User: How does a small helical binder grip a surface that mixes hydrophobic side chains, exposed backbone and charges of both signs? The target is Cmr5, a CRISPR type III-B/RAMP module-associated protein from Cyanophyceae.

Target: MAWKTYDLDQQAQNLVLTAKKRNSDSLNQAYKMRMAIAYGLERFWGEQLRLAKQDPDKAAFWKDTWAALVKIVDKAGITLPNDAVKADNTQAVQAMSEKLWKIPLEDQRVILAVLAQLCDAIVWWTQRYKD

Starting binder: SERRRRIRNLIELLANMIDARLDDDDITDEERAALERSREAVEAASEGNLSPIREAAREIRSNPILQVIYELMIKLLAARFPDEQ

In silico complex, binder last:
């Protein structure tokens, strides 16, 4: 794992520790986040909305992970939307989905690759802190 | 400046993504050699010399496994040489 020159490992550690402090049960979302990457950015983003009412601590872990991704790719000049959207605002949800669909494919590939590395680090830190 | 900061950030991200691929057990010897030359090109870029990045990009442009690294090299060159779009 070669994250020495870009602070992804520290970002992942902070995400996991923050999630654990809210609710240690929410750490079971780490593997689900890694698996969700295969379904694309819109599905990944949407999990924070799906979970918001029923398990807000889990939703917060997904939301914080997306926010970290936004900051990381912004450093490389890639804009990843992070509009504040409530699940019951169907028009805002739809508008956000359209923004994500319109990201150029070359940028989507970079964002997904960075997300995969971030989620791999998150899974690793989750195993460290489960005990 | 914003441009210098963007170039620095792209170099750091590019190094990270190359190192992540070098840690993969399932890359071919040819892919490993190309990644090692790409890593050397990133070091040259950190010293201000982006000619090796151009050479590395040409070498890897047709390999789909290295496509993200290629895209980051293109973004780095575009940030340094914005008039060449």

Model: It has to cover the nonpolar parts without stranding polar groups. The binder's first helix runs past the target's Y6, A76, V114 and Q117, while its fourth faces target E106, D107, R109 and V110. All structures and binding outcomes here are computed, not measured.

User: With the starting binder as the baseline, how does L72A rank?

Model: Below it in predicted binding. Binder L72, in the fourth helix, rests against target V110. Alanine probably cannot reach across that gap, and the variant has no reliable placement.

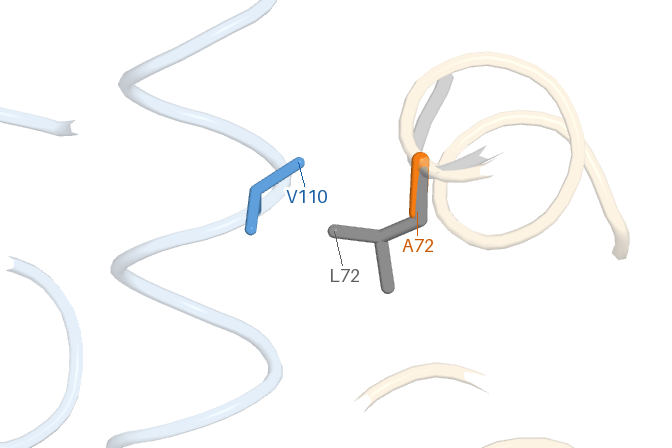
L72A laid onto the earlier pose near target V110, with the old side chain gray, the new one orange and target residues blue. Dashes in these pictures mark polar contacts in a single prediction; only those that persist from model to model count as bonds in the text.

User: What would you expect from L13I+A20Q+V68Y?

Model: Expect weaker binding. In the baseline, binder L13 meets target Y6 and V114, binder A20 meets target Q117, and binder V68 lies against target R109, V110 and A113. Branching at 13 or extra bulk at 20 and 68 could spoil the fit, but no clear pose emerges to tell.

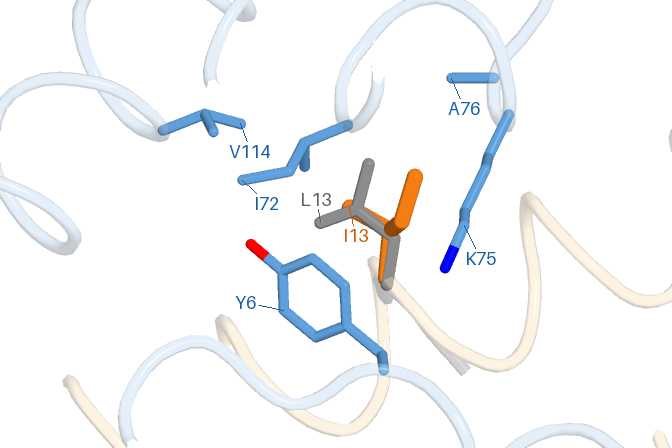
L13I with target Y6, I72, K75, A76 and V114.

User: Imagine N9Y+M17I+D19Q. How does its affinity compare?

Model: Predicted affinity is comparable. Binder N9 hydrogen-bonds to the backbone of target K75; tyrosine bonds to that of target I72 instead. Isoleucine only grazes the target's A113 and Q117, where methionine lies snugly, and position 19 stays out of contact. Binder N16 gains a hydrogen bond to target Q117, while binder E71 loses its salt bridge to target R109. These may cancel, and the baseline stays.

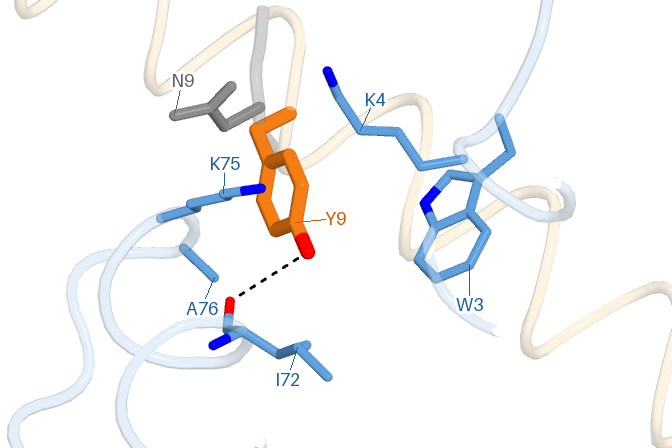
N9Y with target W3, K4, I72, K75 and A76.

User: Is R6T+N16F+V68N worse than the baseline?

Model: Yes, it is predicted to be worse, with no dependable pose. Threonine is probably too short to copy binder R6's hydrogen bond to the target's K75 backbone. Phenylalanine adds bulk where binder N16 skims the target's N-terminal segment, and asparagine puts a polar group against target V110 and A113. Any could contribute.

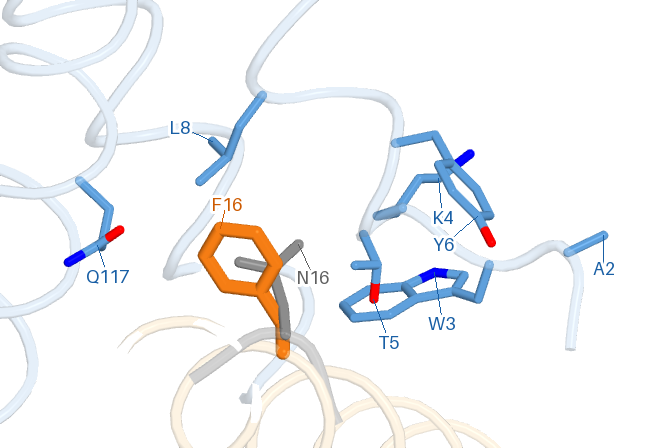
N16F with target A2, W3, K4, T5, Y6, L8 and Q117.

User: What's the likely effect of K75Y?

Model: Likely a loss in predicted binding. The binder's own K75, in the fourth helix, leans on target I78 and forms a salt bridge with target D107. Tyrosine cannot supply that charge, which may explain why the model finds no settled pose.

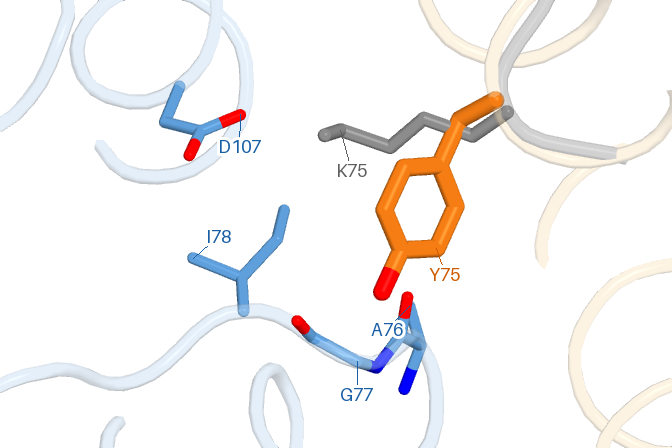
K75Y laid onto the earlier pose, with target A76, G77, I78 and D107.

User: Where does E12W+L13A+A20G rank?

Model: Far below the baseline in the predictions, with its placement unresolved. Binder E12 and L13 both touch target Y6, and one swells while the other shrinks. Glycine also removes the binder methyl facing target Q117 and tends to loosen helices.

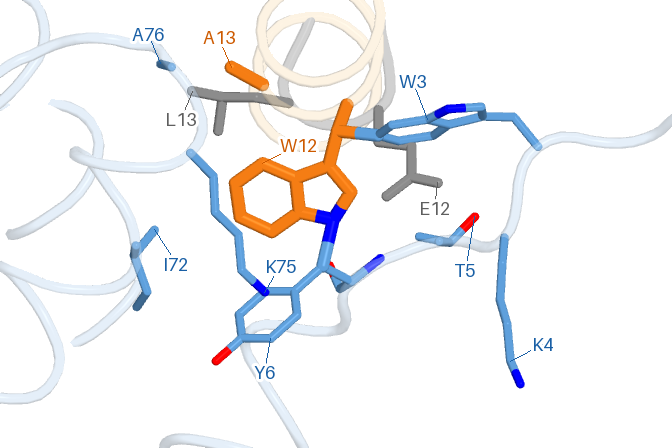
E12W+L13A with target W3, K4, T5, Y6, I72, K75 and A76.

User: What should I expect from D23N?

Model: Expect roughly unchanged binding. Neither aspartate nor asparagine at this first-helix position keeps contact with the target, so the charge seems to matter little. The baseline keeps D23.

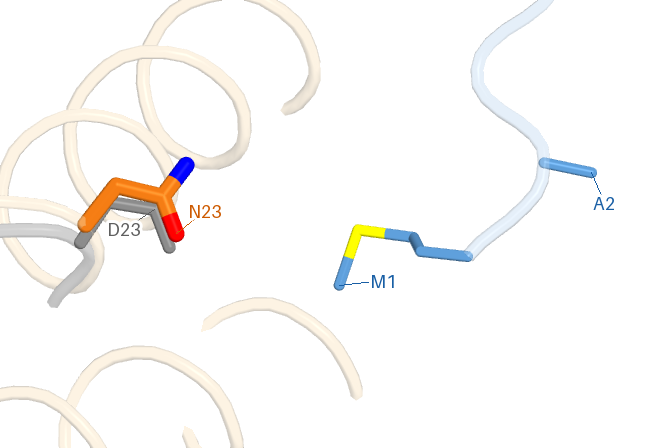
D23N with target M1 and A2.

User: Suppose the binder carries N16S+M17A+K75V. What happens to affinity?

Model: Predicted affinity is much lower, and no convincing pose forms. Serine shortens a marginal contact, alanine strips the methionine covering target A113, V114 and Q117, and valine cannot pair with target D107. Both helices plausibly lose their hold.

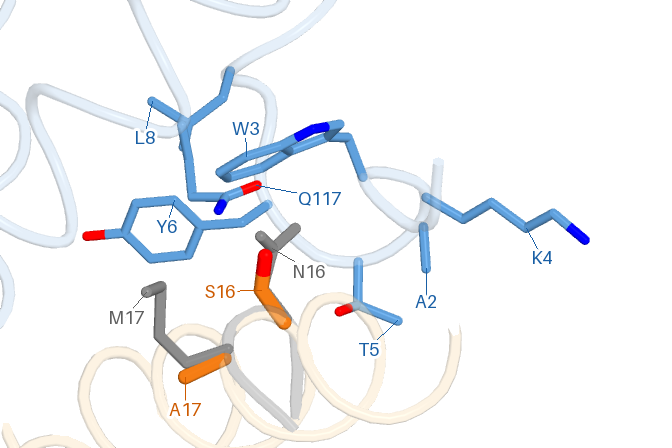
N16S+M17A laid onto the earlier pose, with target A2, W3, K4, T5, Y6, L8 and Q117.

User: Does E71L bind worse?

Model: No, it is predicted to bind better, and it becomes the baseline. Binder E71 forms a salt bridge with target R109 but also sits against the like-charged target E106. Leucine gives up the bridge, keeps the E106 contact and reaches target V110. Covering that valine and removing a repulsion probably outweigh an exposed ion pair.

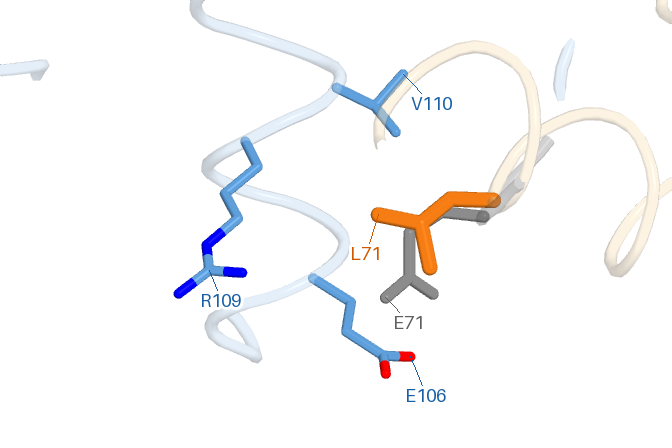
E71L with target E106, R109 and V110.

User: What is N9Q+L10I+K75R likely to do?

Model: Likely a loss in modelled binding. Glutamine still touches target K75 but lacks asparagine's bond to its backbone. Isoleucine, like leucine, meets target A76. Arginine keeps the bridge to target D107 and adds a hydrogen bond to the target's A76 backbone. With one bond lost and another gained, the contacts don't explain the drop.

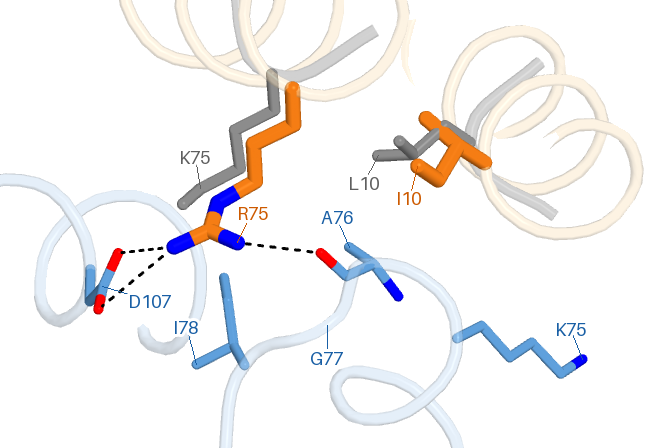
K75R and L10I with target K75, A76, G77, I78 and D107.

User: How does E12A+L13M+K75R rank?

Model: Level with the baseline in predicted binding, so it isn't carried forward. Alanine keeps the contact with target W3 and removes an acid near target D7. Methionine trades leucine's contact with target V114 for target Y6 and A76, while arginine preserves the bridge to target D107.

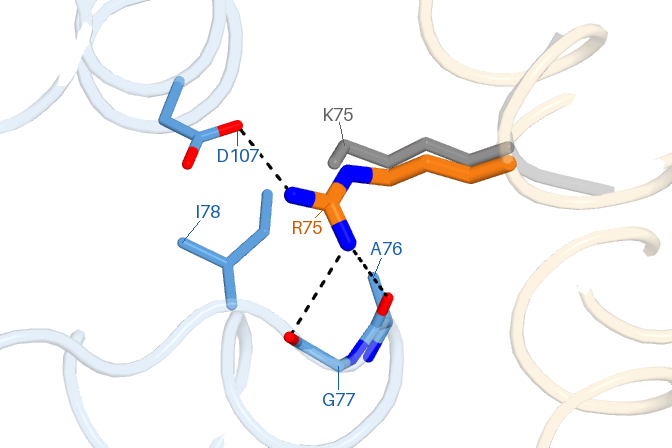
K75R with target A76, G77, I78 and D107.

User: What would you expect from N9Q+L10I+L13M?

Model: Expect stronger binding; this becomes the baseline. Binder Q9 now hydrogen-bonds to target T5 and the backbone of target I72, replacing the bond to target K75. Binder I10 stays on target A76, and binder M13 spans target Y6 and A76. Binder E12 and N16 also engage target Y6. Each substitution has already appeared in a design that made no gain, so the combination may be what counts.

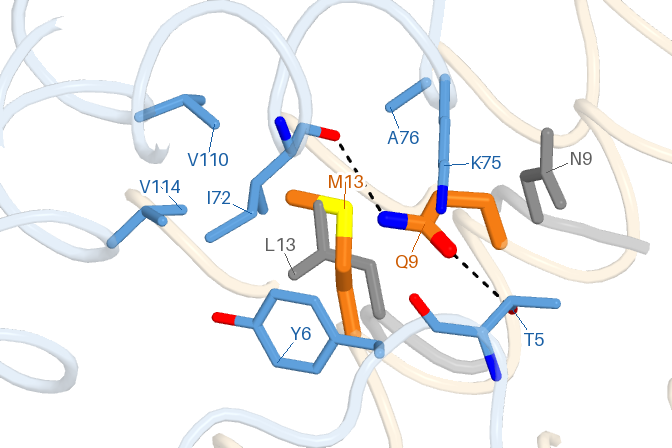
N9Q and L13M with target T5, Y6, I72, K75, A76, V110 and V114.

User: Picture N16Y+V68D+L71H. How does its affinity compare?

Model: Predicted affinity is far lower. Tyrosine loses binder N16's hydrogen bond to target Q117, and aspartate loses binder V68's contact with target V110. Histidine gains a bond to target D107, but binder Q9 lets go of the target's I72 backbone. Polar groups crowding a hydrophobic patch are one plausible cost.

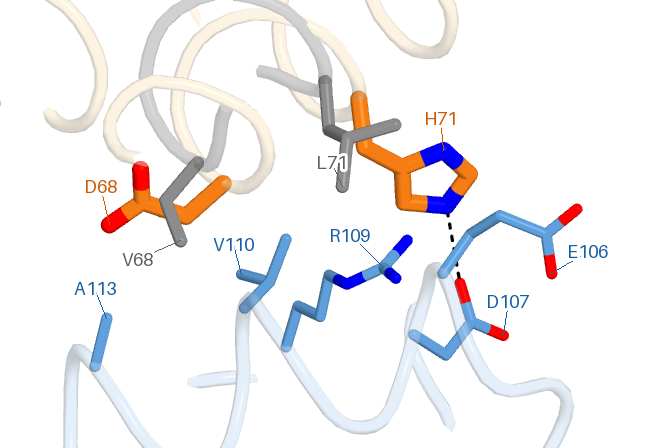
L71H and V68D with target E106, D107, R109, V110 and A113.

User: Is I10W+Q67D+L71I worse?

Model: Yes, far worse by prediction, with no trustworthy pose. Tryptophan may be too large against target A76. Aspartate could attract target R109 but is shorter than binder Q67, which hydrogen-bonds to it. Isoleucine reshapes the contact with target V110. Their effects can't be separated.

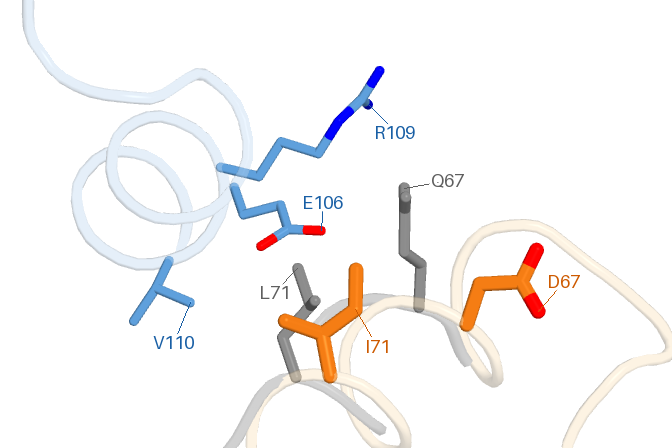
L71I and Q67D laid onto the earlier pose, with target E106, R109 and V110.

User: What's the likely effect of L72Q?

Model: Likely a large loss in predicted binding. The contact with target V110 disappears and the binder sits differently. Glutamine is near leucine in size, but its amide is presumably costly to bury against a valine.

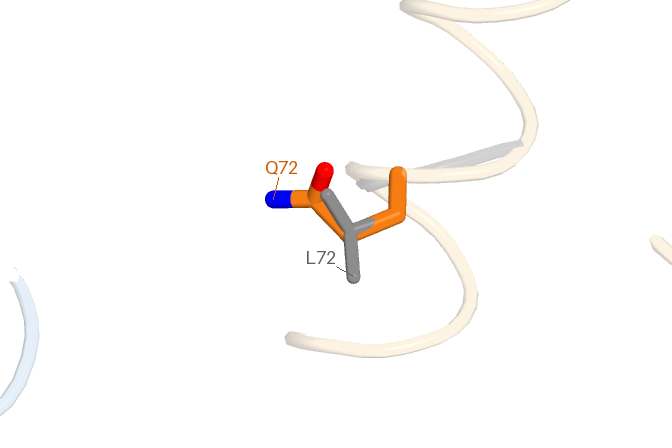
L72Q with the old binder laid onto the new pose, and no target residue close enough to draw.

User: And where does L72F rank?

Model: Far below the baseline in predicted binding. The pose shifts again, and phenylalanine keeps no target contact. Since alanine and glutamine also lose, the spot beside target V110 seems to need leucine's size and shape as well as its hydrophobicity.

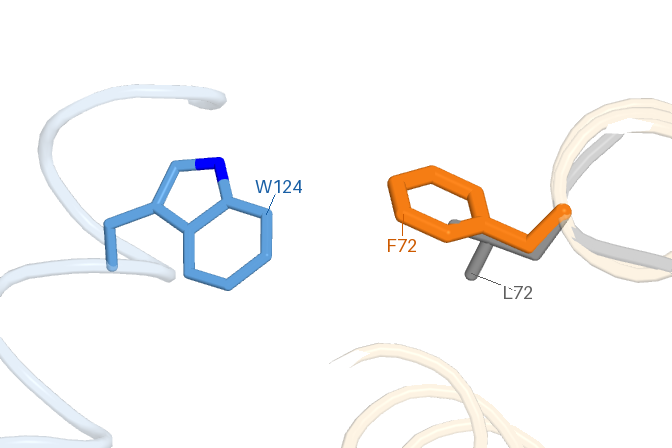
L72F with the old binder laid onto the new pose, and target W124.

User: What do you expect from R8S+M13W+V68L?

Model: Expect much weaker binding, in a different pose. Serine loses a faint contact with target T5. Binder W13 ends up against target Y31, D120 and V123, and binder L68 against target R34 and M35. The larger side chains may not fit the original site.

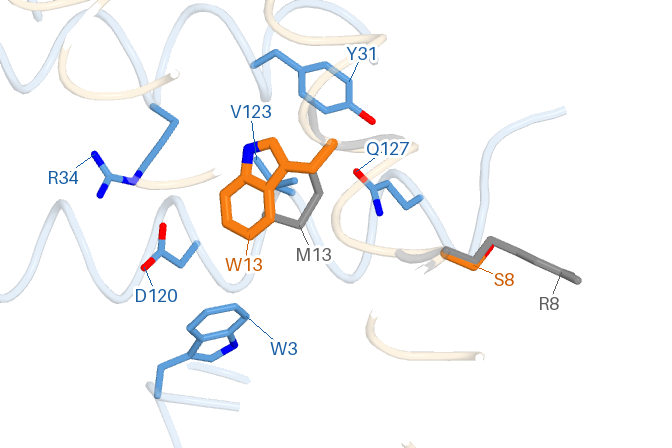
M13W and R8S with the old binder laid onto the new pose, and target W3, Y31, R34, D120, V123 and Q127.

User: Imagine M17L+Q67Y+K75V. How does affinity change?

Model: Predicted affinity is far lower, and the pose is uncertain. Leucine is shorter and stiffer than the methionine lying across target A113, V114 and Q117. Tyrosine replaces the amide bonded to target R109, and valine again removes the partner of target D107.

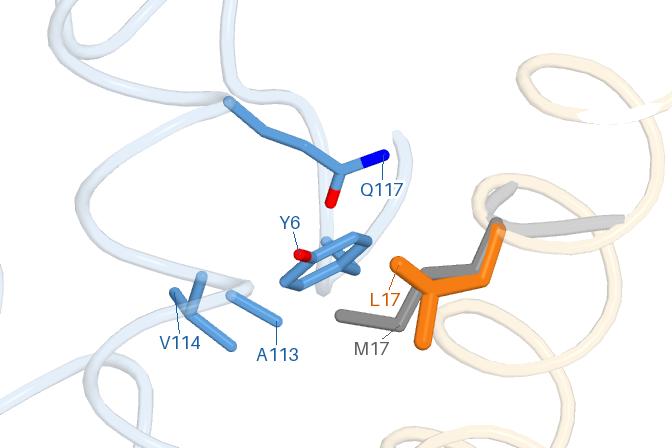
M17L laid onto the earlier pose, with target Y6, A113, V114 and Q117.

User: Is E12A+R21K+N49D worse than the baseline?

Model: No, it is predicted to be better, and it becomes the baseline. Binder E12 hydrogen-bonds to target T5 and Y6; alanine gives that up and nestles against target W3. Binder positions 21, in the first helix, and 49, in a loop, have no lasting target contact before or after. Only E12A changes a direct contact, but it isn't tested alone and earlier appears in a level design, so the credit is uncertain.

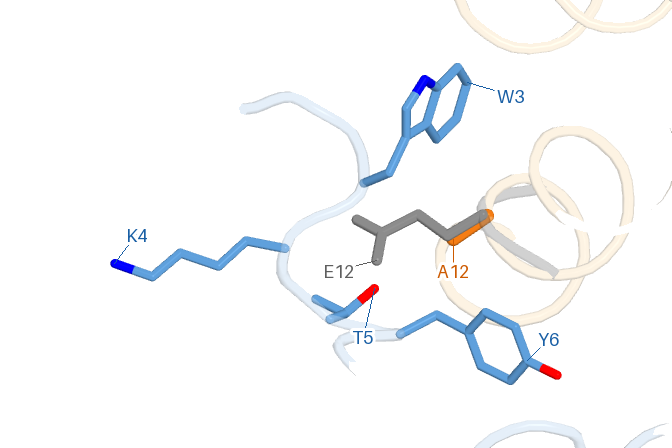
E12A with target W3, K4, T5 and Y6.

User: Which design is best overall?

Model: That one, carrying N9Q+L10I+E12A+L13M+R21K+N49D+E71L. It is predicted to bind far better than the start, with a confidently modelled interface.

Final binder: SERRRRIRQIIAMLANMIDAKLDDDDITDEERAALERSREAVEAASEGDLSPIREAAREIRSNPILQVIYLLMIKLLAARFPDEQ

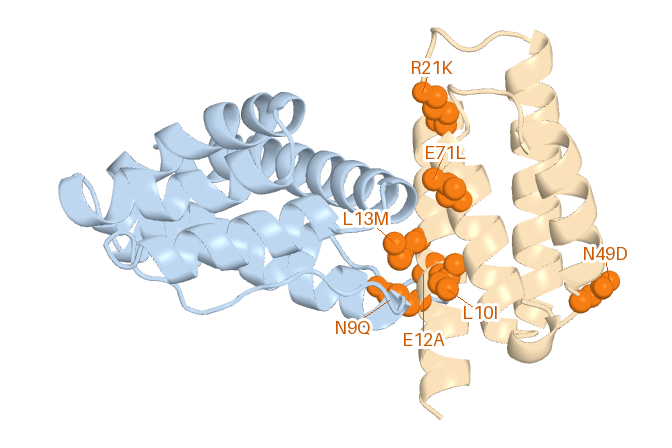
The final complex, with the target pale blue, the binder pale orange and side chains that differ from the start as orange spheres.

User: What does this target want from a binder?

Model: The predictions favor aliphatic cover around target V110, from binder V68, L71 and L72. The evidence is clearest at 72, where smaller, polar and aromatic replacements all lose, and at 71, where leucine beats glutamate. Beside them, binder 75 needs a long positive side chain for target D107, and binder Q67 offers an amide to target R109.

Support for the first helix comes from combined substitutions, so it is less certain. The predictions favor binder R6 and I10 against target A76, flexible methionines at 13 and 17 over target Y6 and V114 respectively, and a small A12 by target W3. Binder amides Q9 and N16 supply hydrogen bonds to target T5, the I72 backbone and Q117.

They argue against removing the charge at binder 75 and, more tentatively, against polar or bulky residues at 68, tryptophan at 10 or 13, and alanine at 13 or 17.